# A minibinder against an SCP2 domain-containing protein

Target sequence: MATIEEIKNALNNWAKMLENPEIAEEFEGYNKTMQFIFPDINLNLQLVFKDKTAKVVDGFNDKAEMSLKVNSDLFMGISTGDIDPMEAFMNGELKPKGDLADLEKLEIFMDID

Starting binder: SMTAREKIELVERIAERFVSRAGRASPAQRLVMAFLGQVAASLDDEDDAEEVKRIFRELRRRR

Backbone model:
Amino acid sequence: MATIEEIKNALNNWAKMLENPEIAEEFEGYNKTMQFIFPDINLNLQLVFKDKTAKVVDGFNDKAEMSLKVNSDLFMGISTGDIDPMEAFMNGELKPKGDLADLEKLEIFMDID
Amino acid sequence: SMTAREKIELVERIAERFVSRAGRASPAQRLVMAFLGQVAASLDDEDDAEEVKRIFRELRRRR
């Protein structure tokens, strides 16, 4: 099992990508929430996008536009590169739930570095 | 709102960029790929969901 601290650190590092002005500008007017549900450790976290910034927020949000339900070890294994996210998906190890939102913003994160 | 075809095309585009980064993908970029699985699960038509899995299998074979 991954710790809450490890998970929050990974999400905070993702949020910090918006400190890059080129990325932040792409998020002008984008006010939406990505939710992460970790059933193995009974944890709910949110990555909240607002006003060209992002921050990690504790708790469940039933109005989140994007949501991923995933065990903590799998989440961290994907984050660190120990687990291939495409293979995990094909093997049924990722169990997304909830409403989908506009995924075009996810592409922005892929375009940087 | 996006059509099923538009969602599949977006998934393919993002996954192709992920594969092209090889081992240079950041933790956030790896987690973006986890969210792409959510798109497949949201497709109402099983044929469309299977198309996403087919795309992922083909991209992994080419690596």

Nothing was measured in a lab: every structure and outcome was a computed prediction.

## Binder helices 2 and 3

The first mutant changed binder serine 42, which had no steady target contact, to tyrosine. Its predicted affinity seemed about the same as the starting design's. Tyr42 hydrogen-bonded to the target's Gly98 backbone and lay against Asp99 and Leu100, but contacts lost at target Glu107 may have offset this. The starting binder remained the working design.

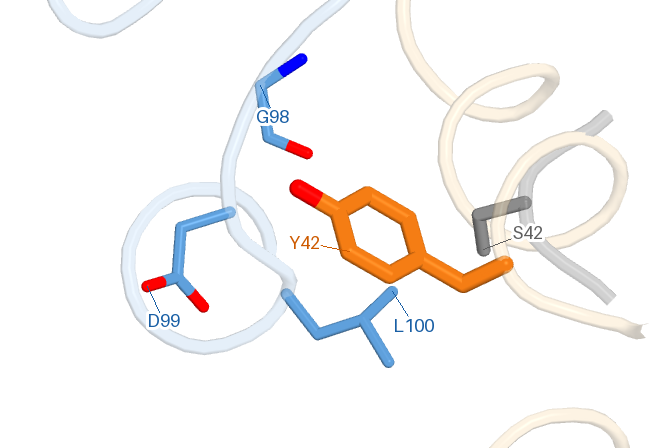
Serine 42 (gray) to tyrosine (orange), with target Gly98, Asp99 and Leu100 (blue) and the old binder laid onto the new pose. Throughout, dashed lines are the polar contacts of just the one model drawn; some don't hold up in repeat predictions, and the text doesn't count them.

Binder valine 52, which rested on target Phe89, was changed to arginine. With this replacement, binding was expected to be far poorer. Arg52 hardly reached Phe89, and a long, charged side chain probably suited that aromatic surface badly.

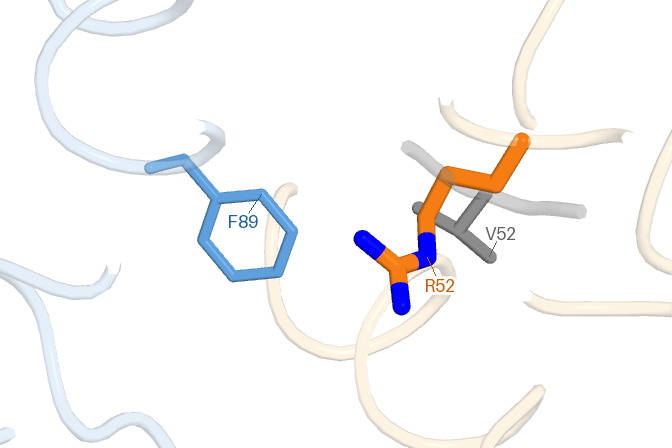
Valine 52 to arginine, beside target Phe89.

Binder arginine 30, which touched target Ile78 and Gly81, was changed to leucine. For this mutant, predicted binding was far lower. Leu30 settled among target Leu68, Phe75, Ile78 and Leu94, the pose shifted, and binder Leu10 lost target Leu103, Glu104 and Glu107. Burying the leucine may have pulled the binder out of register.

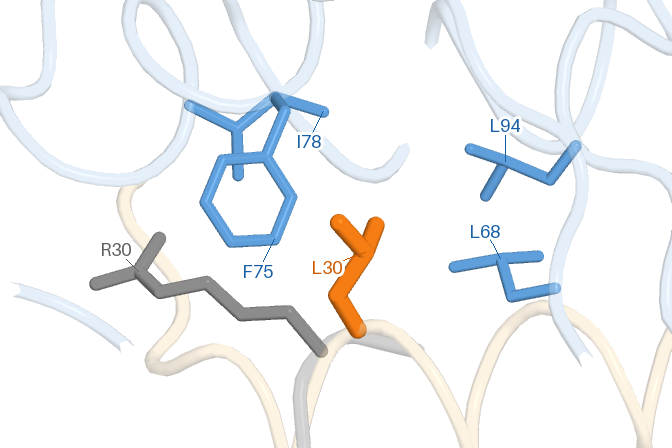
Arginine 30 to leucine, with target Leu68, Phe75, Ile78 and Leu94 and the old binder laid onto the new pose.

## The hydrophobic face of helix 2

One mutant changed binder phenylalanine 35 to valine and glutamine 38 to lysine. Phe35 had contacted a target pocket including Met34, Phe36, Met66, Leu68 and Leu106, and Gln38 had hydrogen-bonded to the target's Ser67 backbone. Computed affinity appeared lower than the working design's. Val35 kept only target Leu68, while Lys38 lost the hydrogen bond and lay against target Phe89, Leu94 and Pro96. Either replacement could have been responsible.

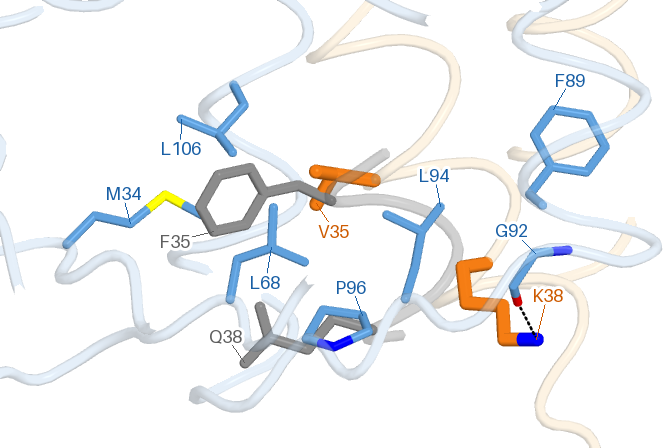
Phenylalanine 35 to valine and glutamine 38 to lysine, with target Leu68, Phe89, Leu94 and Pro96.

Binder alanine 34, which grazed target Leu68, Ile78, Pro85 and Leu94, was changed to tryptophan. With tryptophan in place, binding was predicted to be poorer. Trp34 pressed against target Leu68, Val70, Ile78 and Pro85, but the ring may have been too bulky for the space.

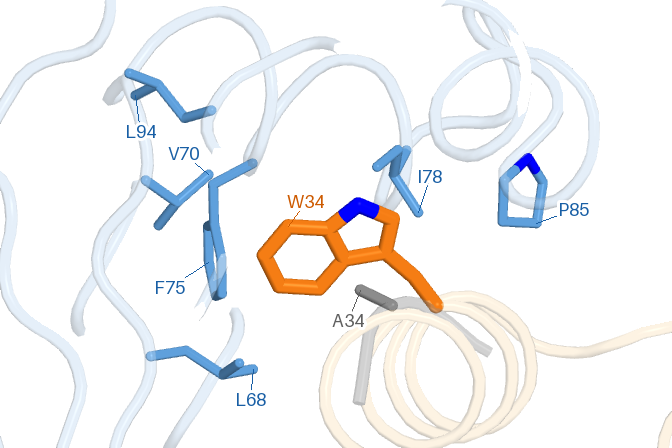
Alanine 34 to tryptophan, among target Leu68, Val70, Ile78 and Pro85.

Alanine 34 to tryptophan was then combined with binder proline 27 to histidine, at a position touching target Ser79. For the pair, modelled binding was lower. His27 added target Thr80, and Trp34 reached target Phe36 and Phe75. The tryptophan, unfavorable alone, was the likely burden.

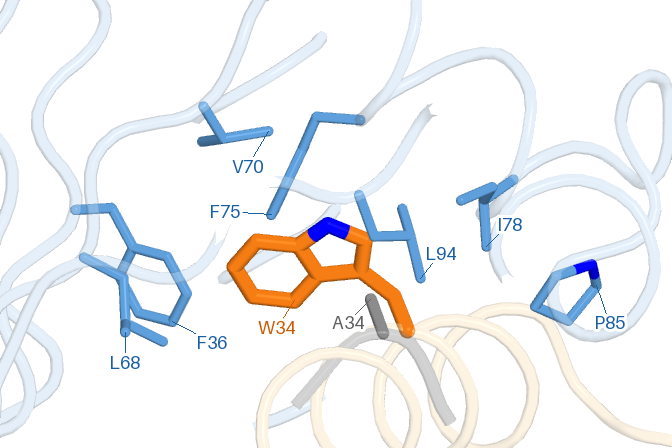
Alanine 34 to tryptophan in the double mutant, with target Phe36, Leu68, Val70, Phe75 and Ile78.

Binder valine 32, nestled among target Trp14, Leu106, Phe109 and Met110, was changed to alanine. Predicted affinity seemed about level with that of the working design, which was retained. Ala32 touched only Trp14, suggesting that the valine's other contacts were dispensable.

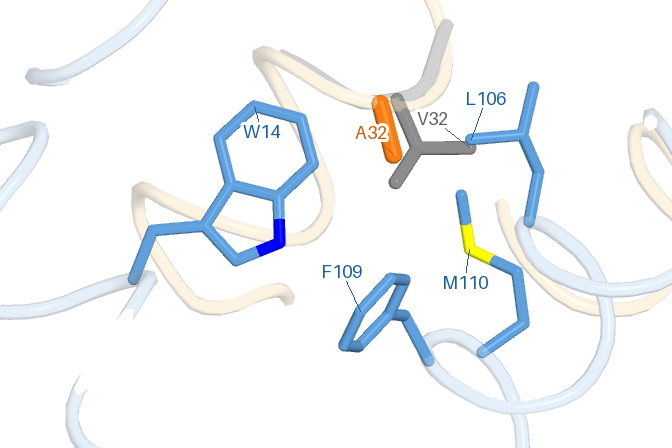
Valine 32 to alanine, with target Trp14, Leu106, Phe109 and Met110.

The same valine 32 was next changed to tryptophan. With this replacement, binding was expected to weaken. Trp32 gained target Met34 but lost Phe109, and the site apparently tolerated a gap better than extra bulk.

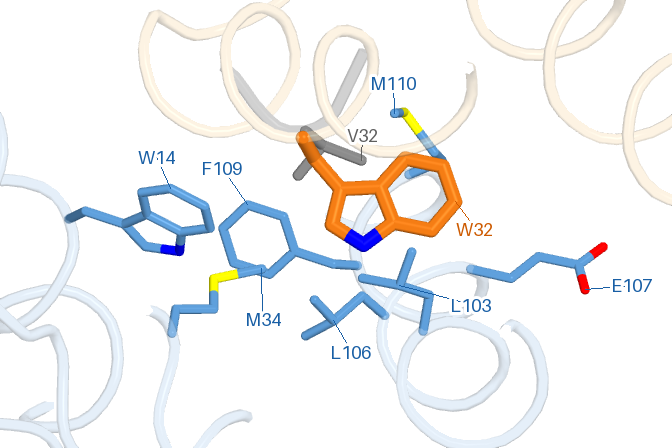
Valine 32 to tryptophan, with target Trp14, Met34, Leu106 and Met110.

## The flanks near target Met86 and Met110

Another mutant changed binder lysine 7 to leucine and arginine 60 to tyrosine. Lys7 had lacked a steady partner, whereas Arg60 had formed salt bridges with target Asp84 and Glu87 and touched Met86 and Met90. For this pair, predicted binding was lower. Leu7 only brushed target Leu103, and Tyr60 hydrogen-bonded to both acids but left both methionines. Lost nonpolar packing may have mattered, though neither replacement was tested alone.

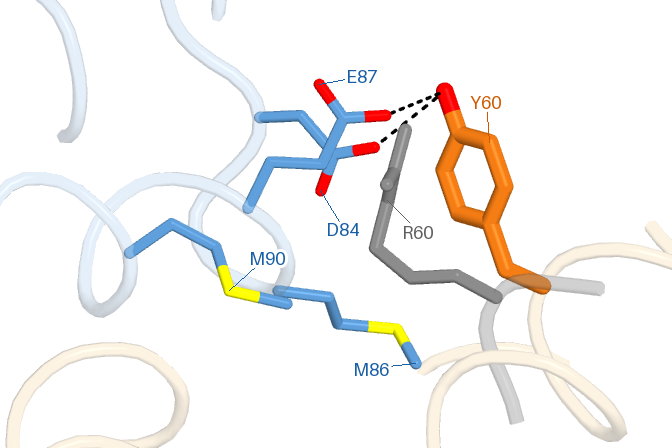
Arginine 60 to tyrosine, with target Asp84, Met86, Glu87 and Met90.

Binder glutamine 29, which hydrogen-bonded to the target backbone at Phe109 and Ile112 and touched Met110, was changed to leucine. Computed affinity appeared lower than the working design's. Leu29 still met Met110, but its side chain could form no hydrogen bonds, which probably explained the drop.

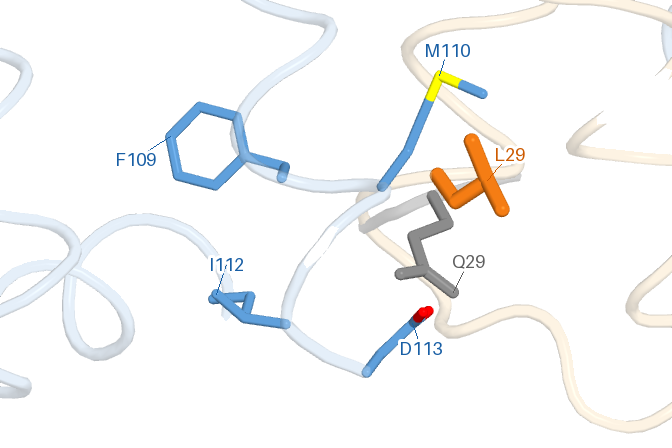
Glutamine 29 to leucine, with target Phe109, Met110 and Ile112.

Binder methionine 2 to asparagine came together with glycine 37 to phenylalanine. Met2 had made no lasting contact, and Gly37 had skimmed target Phe89 and Pro96. With both replacements, binding was predicted to be poorer. Asn2 found no steady partner, while Phe37 lay on target Pro85, Met86 and Phe89. The ring may have crowded a close approach, although its effect was not isolated.

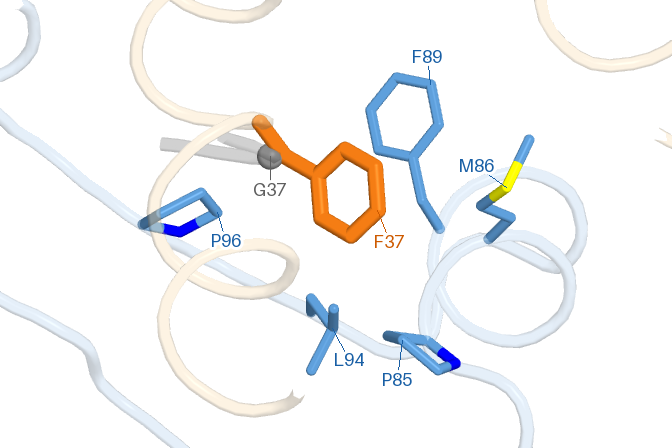
Glycine 37 to phenylalanine, with target Pro85, Met86 and Phe89.

The next mutant changed binder glutamine 29 to asparagine and arginine 60 to methionine, at the positions bonded to the target's Phe109 and Ile112 backbone and to its Asp84 and Glu87, respectively. For this pair, predicted binding was higher, and the mutant became the working design. Asn29 kept the Phe109 bond, and Met60 gave up the salt bridges but stayed against target Met86 and Glu87. Binder Arg13 also gained a salt bridge to target Glu104. The shorter side chains may have seated the binder better, but neither could be credited separately.

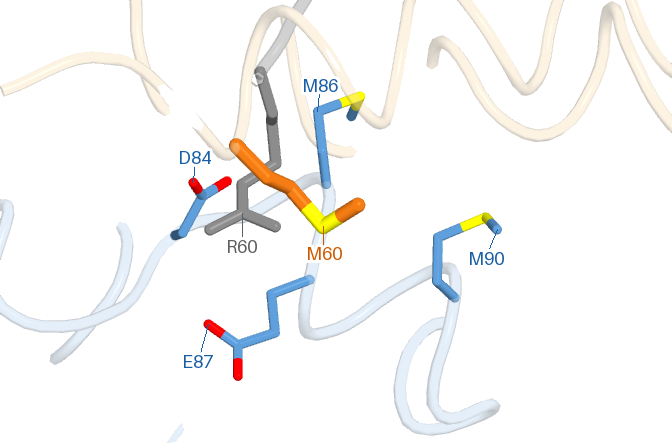
Arginine 60 to methionine, with target Asp84, Met86, Glu87 and Met90.

Binder arginine 21, now salt-bridged to target Asp113, was changed to lysine. Modelled affinity seemed higher than the working design's, and the replacement was carried forward. Lys21 preserved the bridge, leaned on target Met110 and hydrogen-bonded to its backbone, while binder Arg63 gained a salt bridge to target Asp84. The slimmer lysine probably fitted more closely while supplying the same charge.

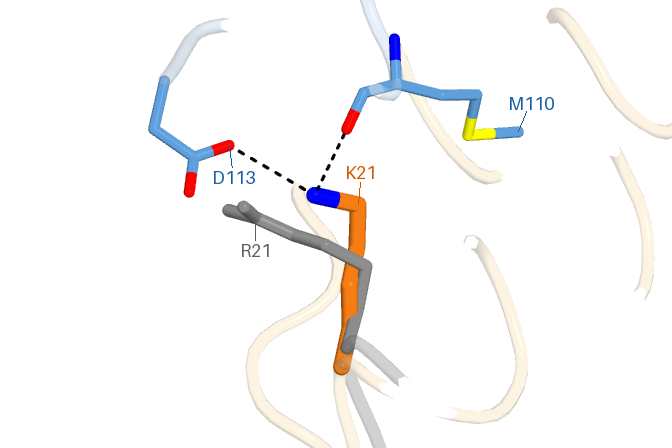
Arginine 21 to lysine, with target Met110 and Asp113.

Binder asparagine 29, which bonded to the target's Phe109 backbone and touched Met110, was changed to threonine. With threonine there, binding was expected to be poorer. Thr29 kept both interactions and added a hydrogen bond to target Asp113, so its own contacts did not explain the result. Packing lost along binder helix 1 may have contributed.

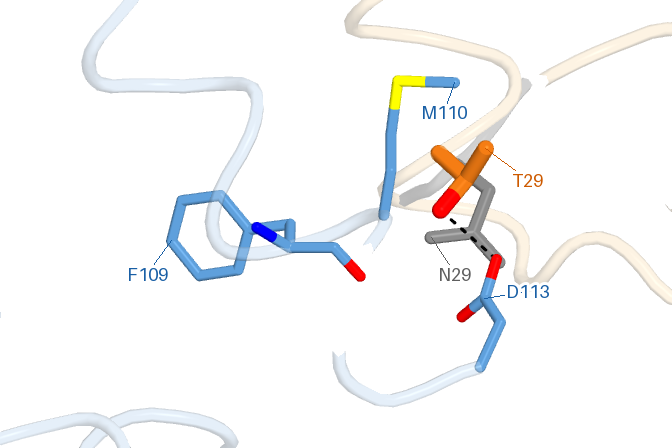
Asparagine 29 to threonine, with target Phe109, Met110 and Asp113.

## Around target Pro96, Leu103 and Leu106

Binder glycine 37, in faint contact with target Phe89 and Pro96, was changed to tyrosine. For this mutant, computed binding was lower. Tyr37 covered target Phe89, Leu94 and Pro96, but binder Met2 and Lys7 left target Leu100. Like phenylalanine, tyrosine may have acted as a wedge.

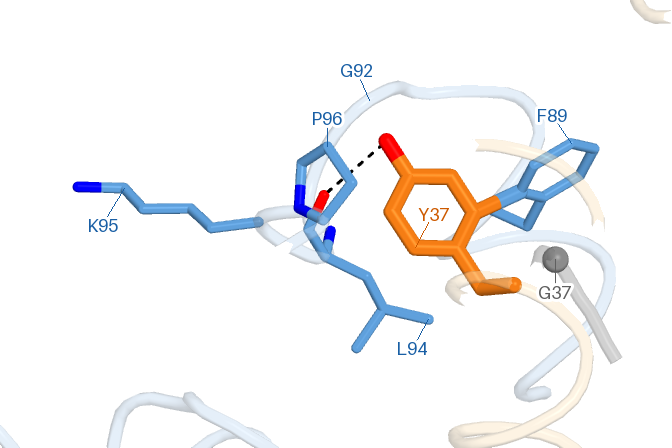
Glycine 37 to tyrosine, with target Phe89, Leu94 and Pro96.

Binder isoleucine 14, which sat against target Leu103, Glu107 and Met110, was changed to valine. Predicted affinity appeared lower than the working design's. Val14 no longer reached Leu103, suggesting that isoleucine's extra carbon helped span this target helix.

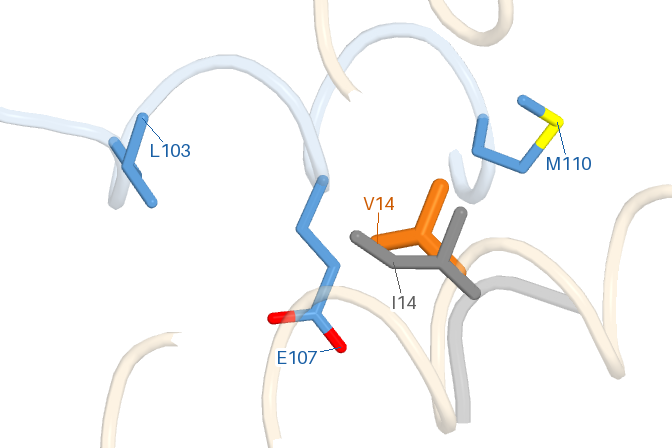
Isoleucine 14 to valine, with target Leu103, Glu107 and Met110.

Binder glutamine 38, which now hydrogen-bonded to the target's Gly98 backbone and touched Pro96 and Leu100, was changed to serine. With this replacement, binding was expected to be poorer. Ser38 contacted only target Pro96 and Lys97, and was probably too short to make the backbone bond.

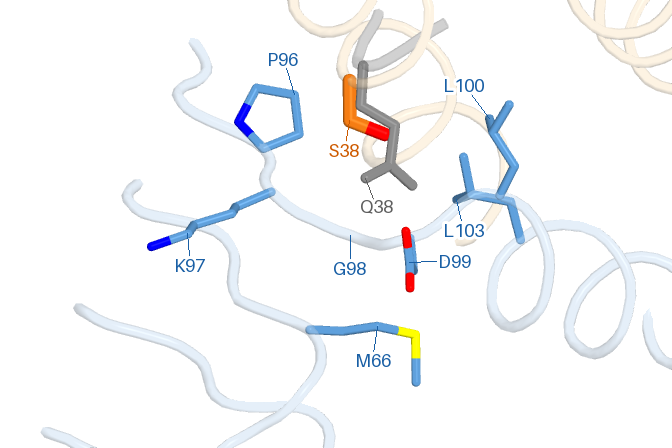
Glutamine 38 to serine, with target Pro96, Lys97, Gly98 and Leu100.

Binder alanine 28 to valine was paired with phenylalanine 35 to valine. Ala28 had touched target Trp14 and Met17, and Phe35 had occupied its hydrophobic pocket. For the pair, predicted binding held about steady, and the working design was unchanged. Val28 kept the same partners, while Val35 retained only target Leu106. Val28 or new contacts from binder helix 1 may have compensated, or the ring may have mattered less than its contacts implied.

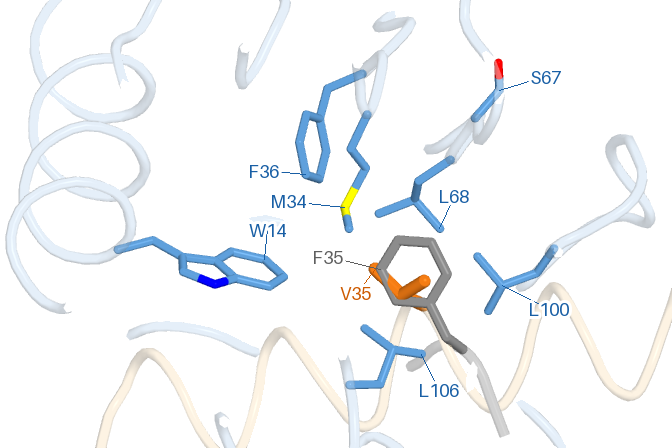
Phenylalanine 35 to valine, with target Met34, Phe36, Leu68 and Leu106.

## The whole interface

The best design carried arginine 21 to lysine, glutamine 29 to asparagine and arginine 60 to methionine. It was predicted to bind far better than the starting binder, with a confidently modelled interface.

Final binder: SMTAREKIELVERIAERFVSKAGRASPANRLVMAFLGQVAASLDDEDDAEEVKRIFRELMRRR

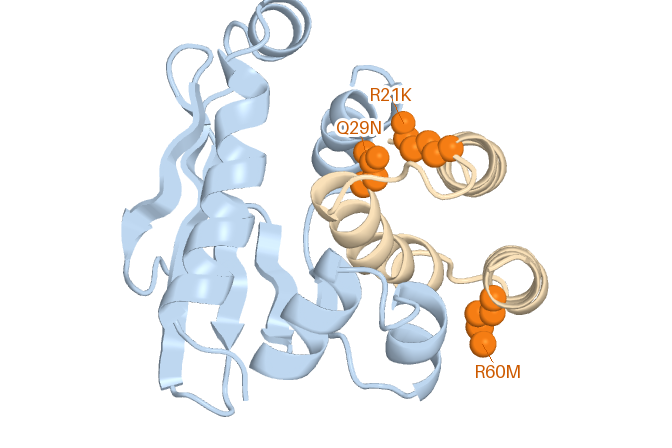
The final complex, with the target pale blue, the binder pale orange and the side chains that differ from the start as orange spheres.

The predictions favored a binder whose helix 2 laid nonpolar side chains, including Leu31, Val32 and Met33, against target Trp14, Phe75, Ile78 and Met110. Helix 1 did better with isoleucine than valine at 14, and met the target's acidic residues with Arg13, Arg17 and Lys21, the only replacement shown to help on its own. Helix 3 covered target Met86 with Phe56, Leu59 and Met60.

Amides that reached the target backbone were favored at binder positions 29 and 38. Glutamine suited 38, and asparagine suited 29, although its gain over glutamine came jointly with Met60. Smaller nonpolar residues were tolerated at 32 and, alongside Val28, at 35.

The predictions disfavored large aromatics at binder positions 32, 34 and 37, and most strongly leucine in place of Arg30 or arginine in place of Val52. Added contacts at one position often came with losses elsewhere, and were by themselves a poor guide to predicted binding.